A tryptophan on one helix of a DUF2283 domain-containing protein from Alphaproteobacteria sat at the center of the site, its broad indole ring surrounded by the side chains of a designed nanobody. All structures and binding outcomes here were computed rather than measured.

The target sequence: MAIYRVREVKFIETEGGHVKLKPLREYERESSDAASVIAEVSRFFEMELSSPKALDVVDFDEVIVLDEKGDVIARFGVADFWEKEWNAVAAKGDVAHPLARSA

The starting nanobody: QLQLVESGGGLVQAGGSMRLSCAASGTNPNTPVGWHRQAPGKQRELVARILRLVTYYDDSVKGRFTISRDNTKNTVYLQMNSLKVEDTAVYYCAALVRSIEDGGPVSLYWGQGTQVTVSS

In silico complex, binder last:
């Protein structure tokens, strides 16, 4: 059994327009293997971003999984998730038509 | 009451600048917003997208266009510099949202578009 850390981070803009990571929250997960933790975090990440309330409650930009040595073993990006969703909808081509053009 | 209203289009000489605005009422600061454009006889293409601090630009506009967001006004901007005749198109604001009522499918909601015409 090993202790993994799951860290939610926010991207913040600093002086000169640089971007830094601000830790928001960190959770511990005890598991017998890394792959099990990564899969669990991946599932919860996707469920949270698929929630109707995601626009109201998701305040992080990335979720990072760290092992006991402090090495990053997985990353889940909010922007990456929405990019996949955007591309999938746009790839429907001409059927993805303007919906806000009336009245 | 999702509404996307574009403004700021018009006629401009090549080499000039123009700023488009998208008033995105019914969205929040975490809603991905972007600009597409459609030139006559061409398919609509993604120009730029923003989610919080993460931006995307098509290679044809990178370095010339800047997307930004003012969360206090719920408005997204597209600053277009060094305009070329090939930038002539109808520019559409779009937002990626999930159905409010039931967690339904993700959809792109579109504005009605604003014409940008770049003359030589």
């Amino acid at each position: 059994m090993a202790i993994y850390r799951v860290r939610e981070v926010k991207f913040i803009e600093t002086e000169g327009g640089h971007v830094k990571l601000k830790p928001l929250r960190e959770y511990e997960r005890e598991s017998s293997d890394a792959a099990s933790v990564i899969a669990e975090v991946s599932r919860f990440f996707e469920m949270e971003l698929s929630s109707p309330k995601a626009l109201d409650v998701v305040d992080f930009d990335e979720v990072i999984v760290l092992d006991e040595k402090g090495d990053v073993i997985a990353r889940f990006g909010v922007a990456d998730f929405w990019e996949k969703e955007w591309n999938a909808v746009a790839a429907k081509g001409d059927v993805a038509h303007p919906l806000a053009r009336s009245a | 009451q999702l509404q996307l209203v574009e403004s700021g289009g018009g006629l401009v000489q090549a080499g000039g600048s123009m700023r488009l605005s998208c008033a995105a009422s019914g969205t929040n600061p975490n809603t991905p917003v972007g600009w597409h454009r459609q030139a006559p006889g061409k398919q609509r293409e993604l120009v730029a997208r923003i989610l919080r601090l993460v931006t995307y630009y098509d290679d044809s506009v990178k370095g010339r266009f800047t997307i930004s967001r003012d969360n206090t006004k719920n408005t997204v901007y597209l600053q277009m510099n060094s305009l070329k005749v090939e930038d002539t198109a109808v520019y559409y604001c779009a937002a990626l949202v999930r159905s409010i009522e039931d967690g339904g499918p993700v959809s792109l909601y579109w504005g009605q578009g604003t014409q940008v015409t770049v003359s030589s």

With each chain numbered sequentially, not by an antibody scheme, that tryptophan was target Trp86. The nanobody's CDR3 loop lay against it and nearby Trp82, while CDR2 reached toward target Asp61 and Phe11, and CDR1 met target Leu55. Each variant was built on the best design so far, called the parent sequence, and compared with it.

The first variant combined R52K and Y109R. Binder Arg52 had formed a salt bridge with target Asp61 and hydrogen bonds to the backbone of Val58 and Phe60, while binder Tyr109 rested on target Leu99. The variant was predicted to bind more weakly than the parent sequence. Lysine kept the salt bridge but lost the backbone bonds, probably because it lacks arginine's wide spread of hydrogen-bond donors. The new Arg109 found no stable partner, so either mutation could have been responsible.

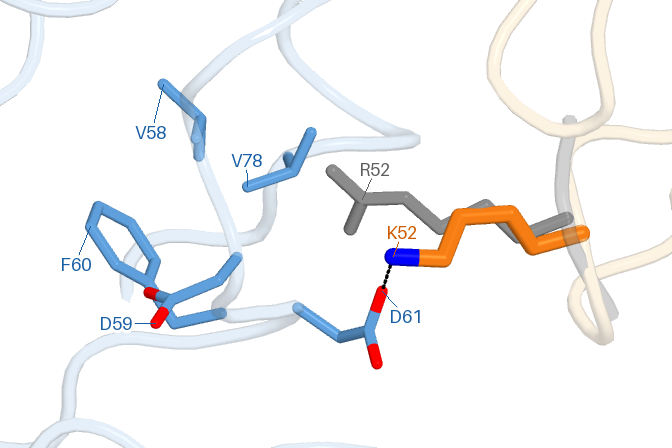
R52K near target Val58, Phe60 and Asp61, with the old side chain in gray, the new one in orange and target residues in blue. Only one of the repeated predictions is pictured each time, with dashes for its possible hydrogen bonds; only those that persist from model to model count as bonds in the text.

T31W and G34W replaced binder residues that had only grazed target Leu55 and Trp86, respectively. As a result, computed affinity decreased. The complex could not be modelled reliably, though two bulky rings may simply have needed more room than these positions offered.

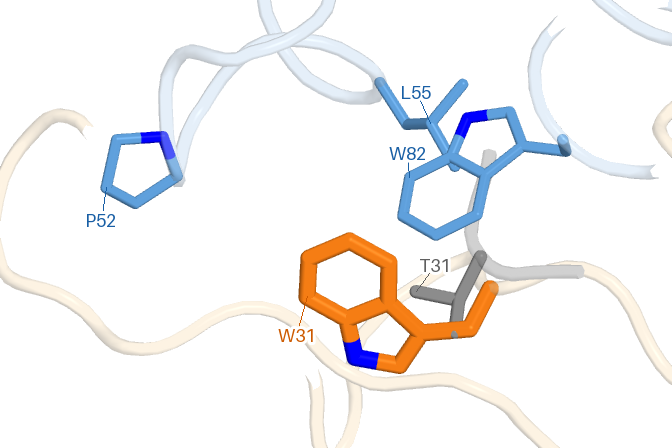
T31W beside target Pro52, Leu55 and Trp82.

R49D came paired with L96F. Binder Arg49 had lain against target Trp86 and formed a salt bridge with Glu83, and binder Leu96 had touched target Trp82, Glu85 and Trp86. The pair was predicted to strongly disfavor complex formation. No trustworthy arrangement emerged, but placing an aspartate near target Glu83 plausibly turned attraction into repulsion.

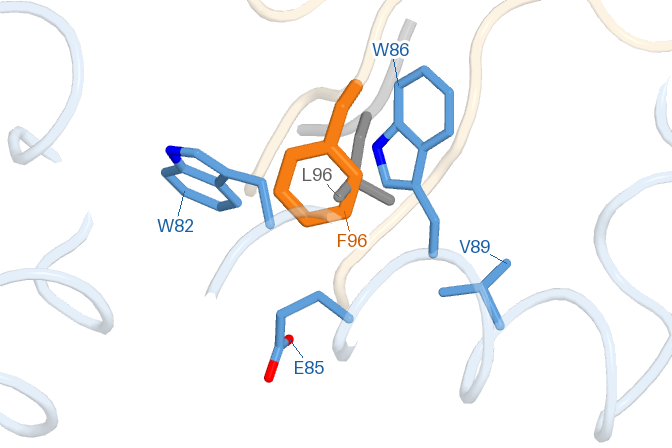
L96F among target Trp82, Glu85, Trp86 and Val89.

V33L altered a valine that had brushed target Trp86, and L51Y a leucine nestled against target Val78, Ala79 and Trp82. This variant was expected to bind far more strongly, and it became the parent sequence. Both new side chains kept the same neighbors, and binder His36 gained a hydrogen bond to target Trp86. The tyrosine ring may have filled its hydrophobic patch more fully, although its effect could not be separated from that of V33L.

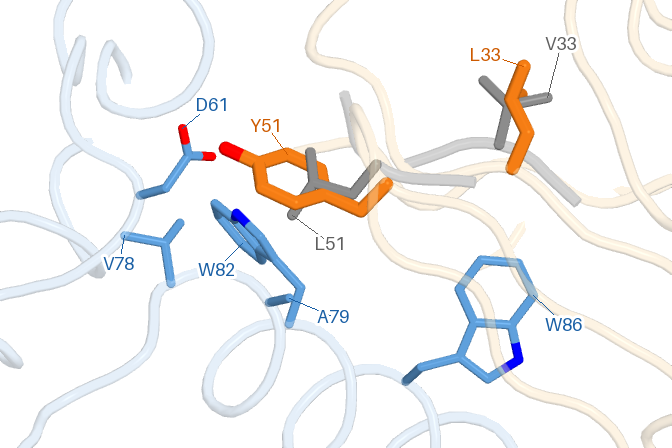
L51Y and V33L with target Val78, Ala79, Trp82 and Trp86.

N28F and S99N followed. In the new parent sequence, binder Asn28 hydrogen-bonded to target Asp56, and binder Ser99 just reached target Pro52. With both mutations, predicted affinity held, and the parent sequence stayed. Phenylalanine only skimmed Asp56 and the new asparagine made no lasting contact, suggesting that these peripheral interactions mattered little.

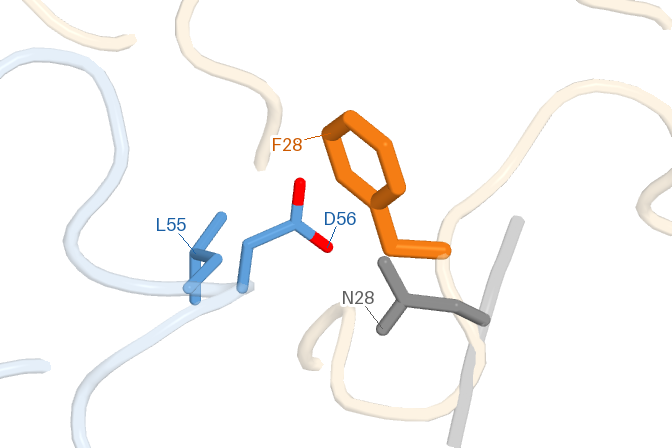
N28F next to target Leu55 and Asp56.

V106W and L108H both fell in CDR3. The valine had touched target Glu85, while the leucine had covered target Trp86, Val89 and Ala90 and shared a backbone hydrogen bond with His97. In the model, the mutations heavily disfavored complex formation. Yet the new tryptophan reached target Leu55, Trp82 and Glu85, and histidine kept the leucine's packing partners while hydrogen-bonding to Trp86. The His97 bond was gone, as were contacts from binder Asn28 and Arg98. Burying a polar histidine on a greasy surface may have cost more than the new contacts repaid.

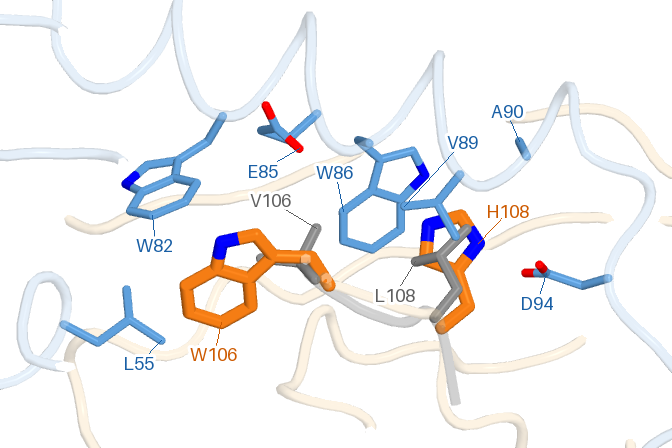
L108H and V106W against target Leu55, Trp82, Glu85, Trp86, Val89 and Ala90.

V106K and Y109V replaced the same valine beside target Glu85 and the tyrosine, which now leaned on target His97. Binding was predicted to be on par with the parent sequence, and neither mutation was kept. Lysine touched target Trp82 and formed a salt bridge with Glu85, whereas binder Val109 had no regular partner, and binder His36 and Arg98 lost some packing. Gains and losses may have cancelled.

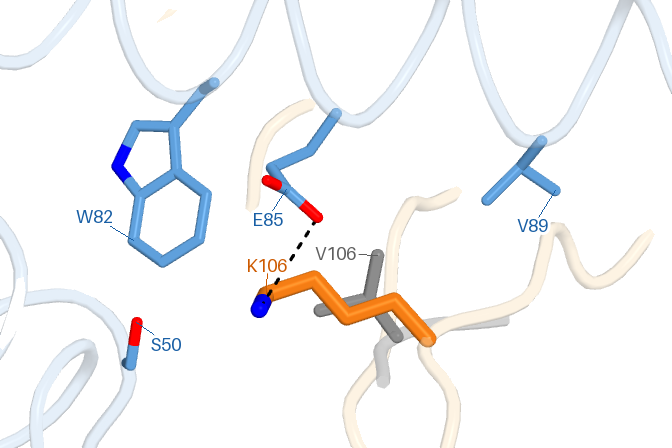
V106K near target Ser50, Trp82, Glu85 and Val89.

Y51L restored leucine at the patch formed by target Val78, Ala79 and Trp82, and I100P replaced an isoleucine in glancing contact with target Pro52. Modelled affinity fell as a result. Leucine met the same residues as tyrosine had, and proline made no consistent contact. This fit the idea that leucine filled the patch less well, though proline could also have distorted CDR3.

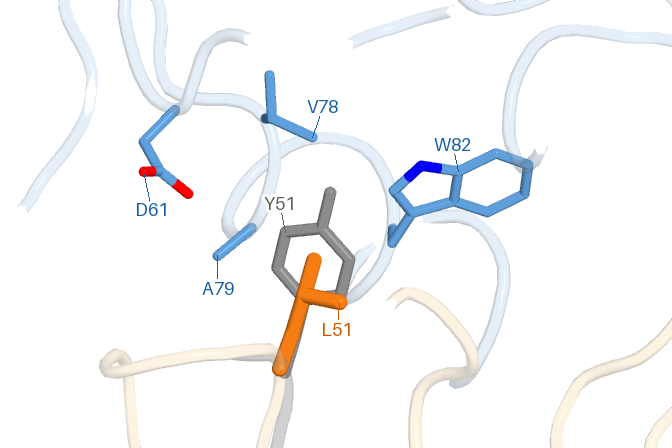
Y51L facing target Val78, Ala79 and Trp82.

L96M and I100M changed the leucine lying on target Trp82 and Trp86 and the isoleucine near target Pro52. The prediction left complex formation essentially unaffected, so the parent sequence stood. Binder Met96 added target Glu85 to its neighbors, and binder Met100 settled on target Pro52 and Lys53. The cost of ordering two flexible side chains perhaps offset the extra contact.

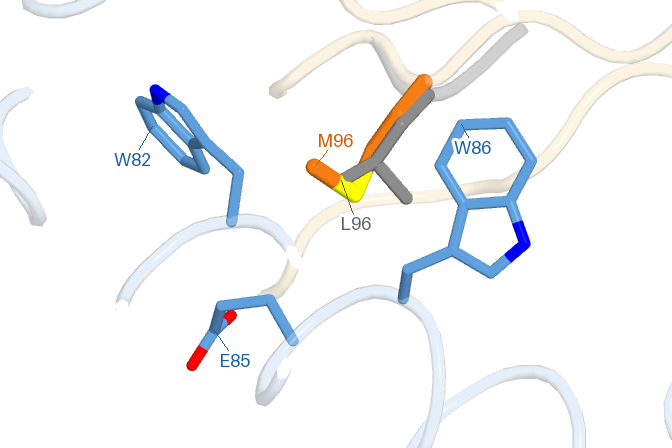
L96M alongside target Trp82, Glu85 and Trp86.

R52L and L108G involved the arginine bonded to target Val58, Phe60 and Asp61, and the leucine over target Trp86, Val89 and Ala90. The variant was predicted to bind far more weakly than the parent sequence. Its structure was too uncertain to read, but a leucine side chain cannot supply arginine's polar bonds, and glycine has nothing with which to cover a hydrophobic surface.

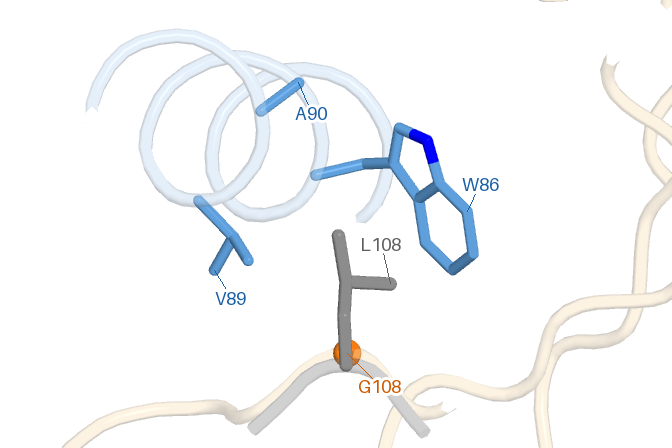
L108G by target Trp86, Val89 and Ala90.

A94T and Y109I replaced an alanine set against target Trp86 and the tyrosine on target His97. Computed affinity dropped sharply. Threonine scarcely reached Trp86, and isoleucine held no stable contact. Since losing the tyrosine had been tolerated alongside V106K, a polar hydroxyl beside the indole was a reasonable suspect, though an unproven one.

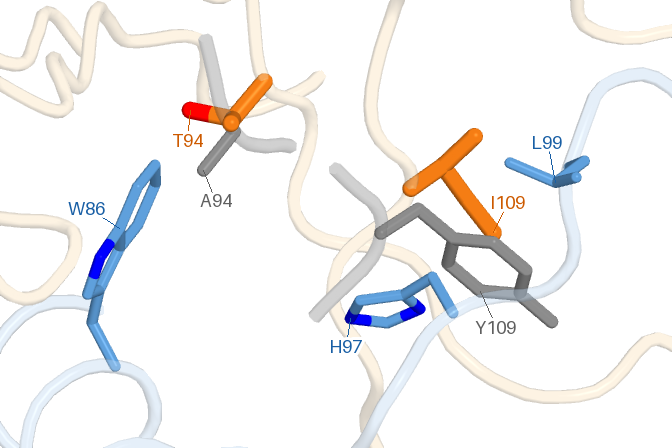
Y109I and A94T with target Trp86, His97 and Leu99.

N28S shortened the asparagine bonded to target Asp56, and Y51F removed the hydroxyl from the ring on target Val78, Ala79 and Trp82. Together they were expected to make little difference to complex formation, and they were not carried forward. Serine lost the hydrogen bond, phenylalanine preserved the packing, and binder Tyr109 picked up target Arg101. The hydroxyl at binder position 51 appeared dispensable.

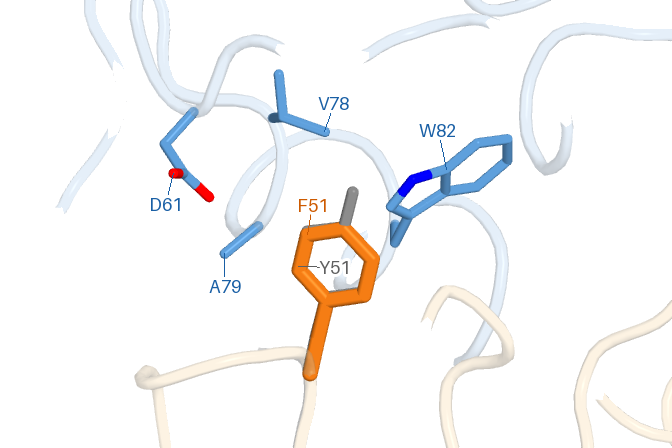
Y51F amid target Asp61, Val78, Ala79 and Trp82.

Y51M and R52I changed adjacent CDR2 residues, the tyrosine on that hydrophobic patch and the arginine holding target Asp61 and the nearby backbone. Predicted binding was much weaker than for the parent sequence. There was no dependable structure to inspect, but isoleucine's inability to replace arginine's charge and hydrogen bonds offered a likely explanation.

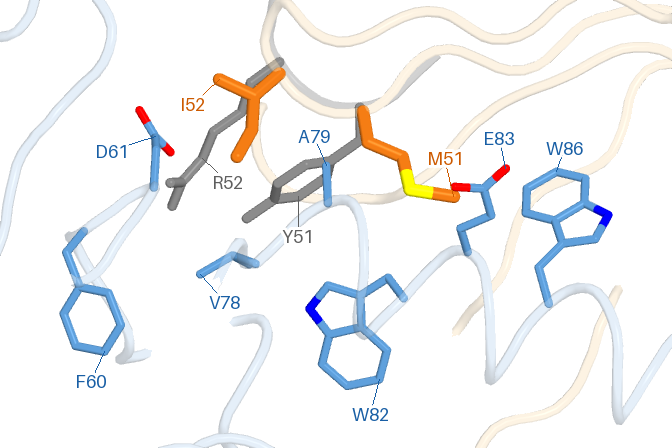
Y51M and R52I near target Phe60, Asp61, Val78, Ala79 and Trp82.

Y51L was also combined with A94F, changing the tyrosine against target Val78, Ala79 and Trp82 and the alanine against target Trp86. Affinity decreased steeply in the calculation, and the nanobody could not be placed with confidence. Leucine may again have fit less well, while a rigid phenyl ring may have crowded Trp86.

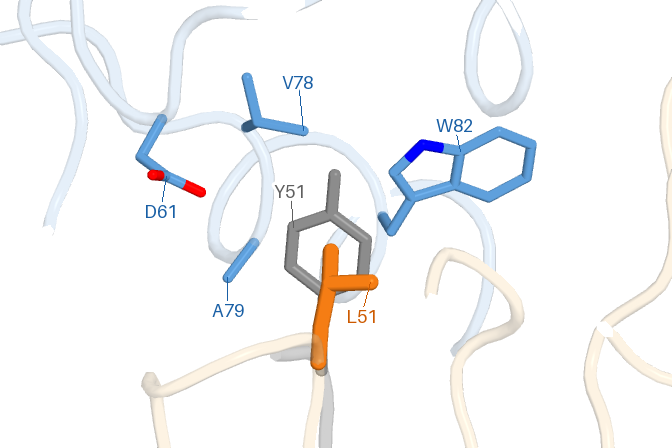
Y51L with target Asp61, Val78, Ala79 and Trp82.

R49M and Y51M replaced that same tyrosine and the arginine that had engaged target Glu83, Trp86 and, in this parent sequence, Asn87. Complex formation was predicted to be about as favorable as before, and the parent sequence remained. Both methionines kept the old packing partners. The salt bridge and the Asn87 hydrogen bond disappeared, but binder Tyr56 gained contact with target Ala79 and hydrogen bonds to Asp80, possibly compensating. A positive charge at binder position 49 thus seemed optional.

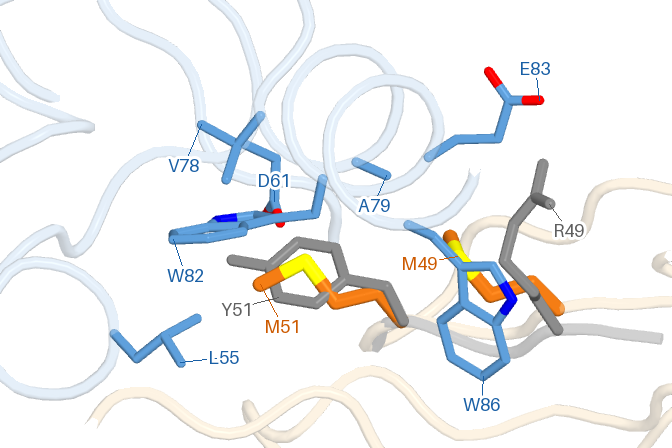
Y51M and R49M beside target Val78, Ala79, Trp82, Glu83 and Trp86.

L96F and V106L enlarged the leucine on target Trp82 and Trp86 and the valine on target Glu85. The variant was expected to bind about as well as the parent sequence and was not adopted. Phenylalanine lay on target Glu85, Trp86 and Val89, while the new leucine took over Trp82, with mixed gains and losses elsewhere. The tolerance of L96F here pointed toward R49D as the trouble in their earlier pairing.

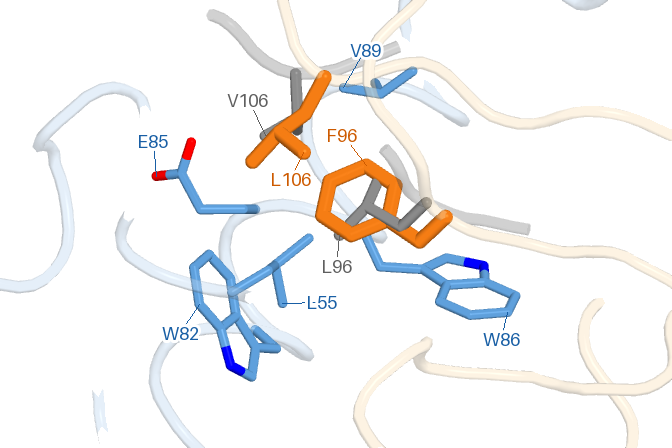
L96F and V106L along target Trp82, Glu85, Trp86 and Val89.

L33D and R52K changed a leucine at the fringe of target Trp86 and the arginine linked to target Val58, Phe60 and Asp61. Predicted affinity declined greatly, and no reliable binding geometry was found. Lysine had already failed to reproduce arginine's backbone bonds, and a charge at position 33, which probably faced the nanobody's interior, could have disturbed the fold.

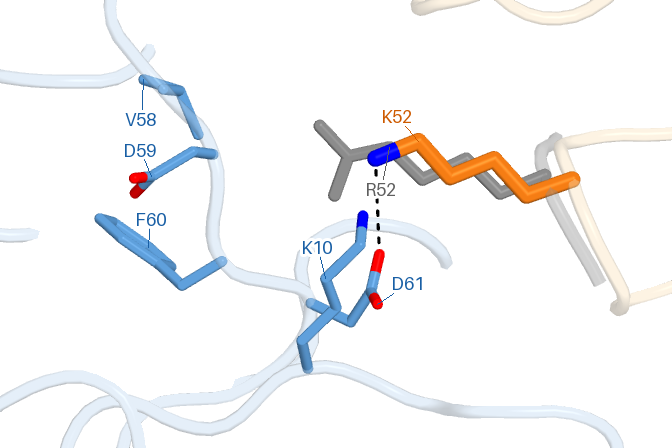
R52K among target Lys10, Val58, Phe60 and Asp61.

A94L and V106L lengthened the alanine on target Trp86 and the valine on target Glu85. The pair was predicted to favor complex formation, and both mutations were kept. Binder Leu94 stayed against Trp86, and binder Leu106 spanned target Trp82 and Glu85. Binder Tyr56 gained target Glu83, while links to target Asp56 and Ser50 were lost. Fuller nonpolar coverage of the tryptophans was a plausible cause. V106L had brought no gain with L96F, which hinted at a role for A94L without isolating it.

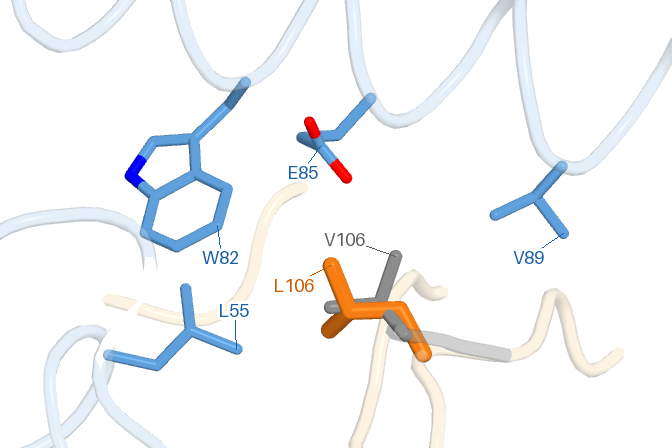
V106L next to target Leu55, Trp82, Glu85 and Val89.

That variant, carrying V33L, L51Y, A94L and V106L, ranked best overall, with a confidently modelled interface and far stronger predicted binding than the start.

Its sequence: QLQLVESGGGLVQAGGSMRLSCAASGTNPNTPLGWHRQAPGKQRELVARIYRLVTYYDDSVKGRFTISRDNTKNTVYLQMNSLKVEDTAVYYCLALVRSIEDGGPLSLYWGQGTQVTVSS

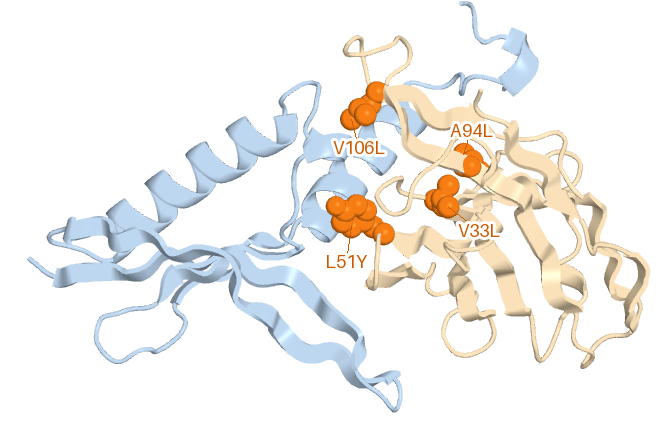
The whole final complex, with the target in pale blue, the binder in pale orange and side chains that differ from the start as orange spheres.

The predictions favored a binder that wrapped target Trp82 and Trp86 in mostly nonpolar side chains. That meant leucine at binder positions 94 and 108, supported by Pro32 and a hydrogen bond from His36, and leucine, methionine or phenylalanine at 96. Leucine suited 106, where lysine was also tolerated. At binder position 51, facing target Val78, Ala79 and Trp82, variants with an aromatic ring generally fared better than those with leucine, and methionine was acceptable in one pairing.

Among the binder's polar contacts, the predictions favored keeping Arg52, which held both target Asp61 and the adjoining backbone, since every variant that replaced it ranked lower. Binder position 49 accepted a long side chain, charged or not, and 28 and 99 were forgiving. Binder Leu53 and Val54 covered target Phe11 but were never varied. Because mutations came in pairs, the choices to avoid remained inferences: aspartate at binder positions 33 or 49, tryptophans at 31 and 34, threonine or phenylalanine at 94, and histidine or glycine at 108.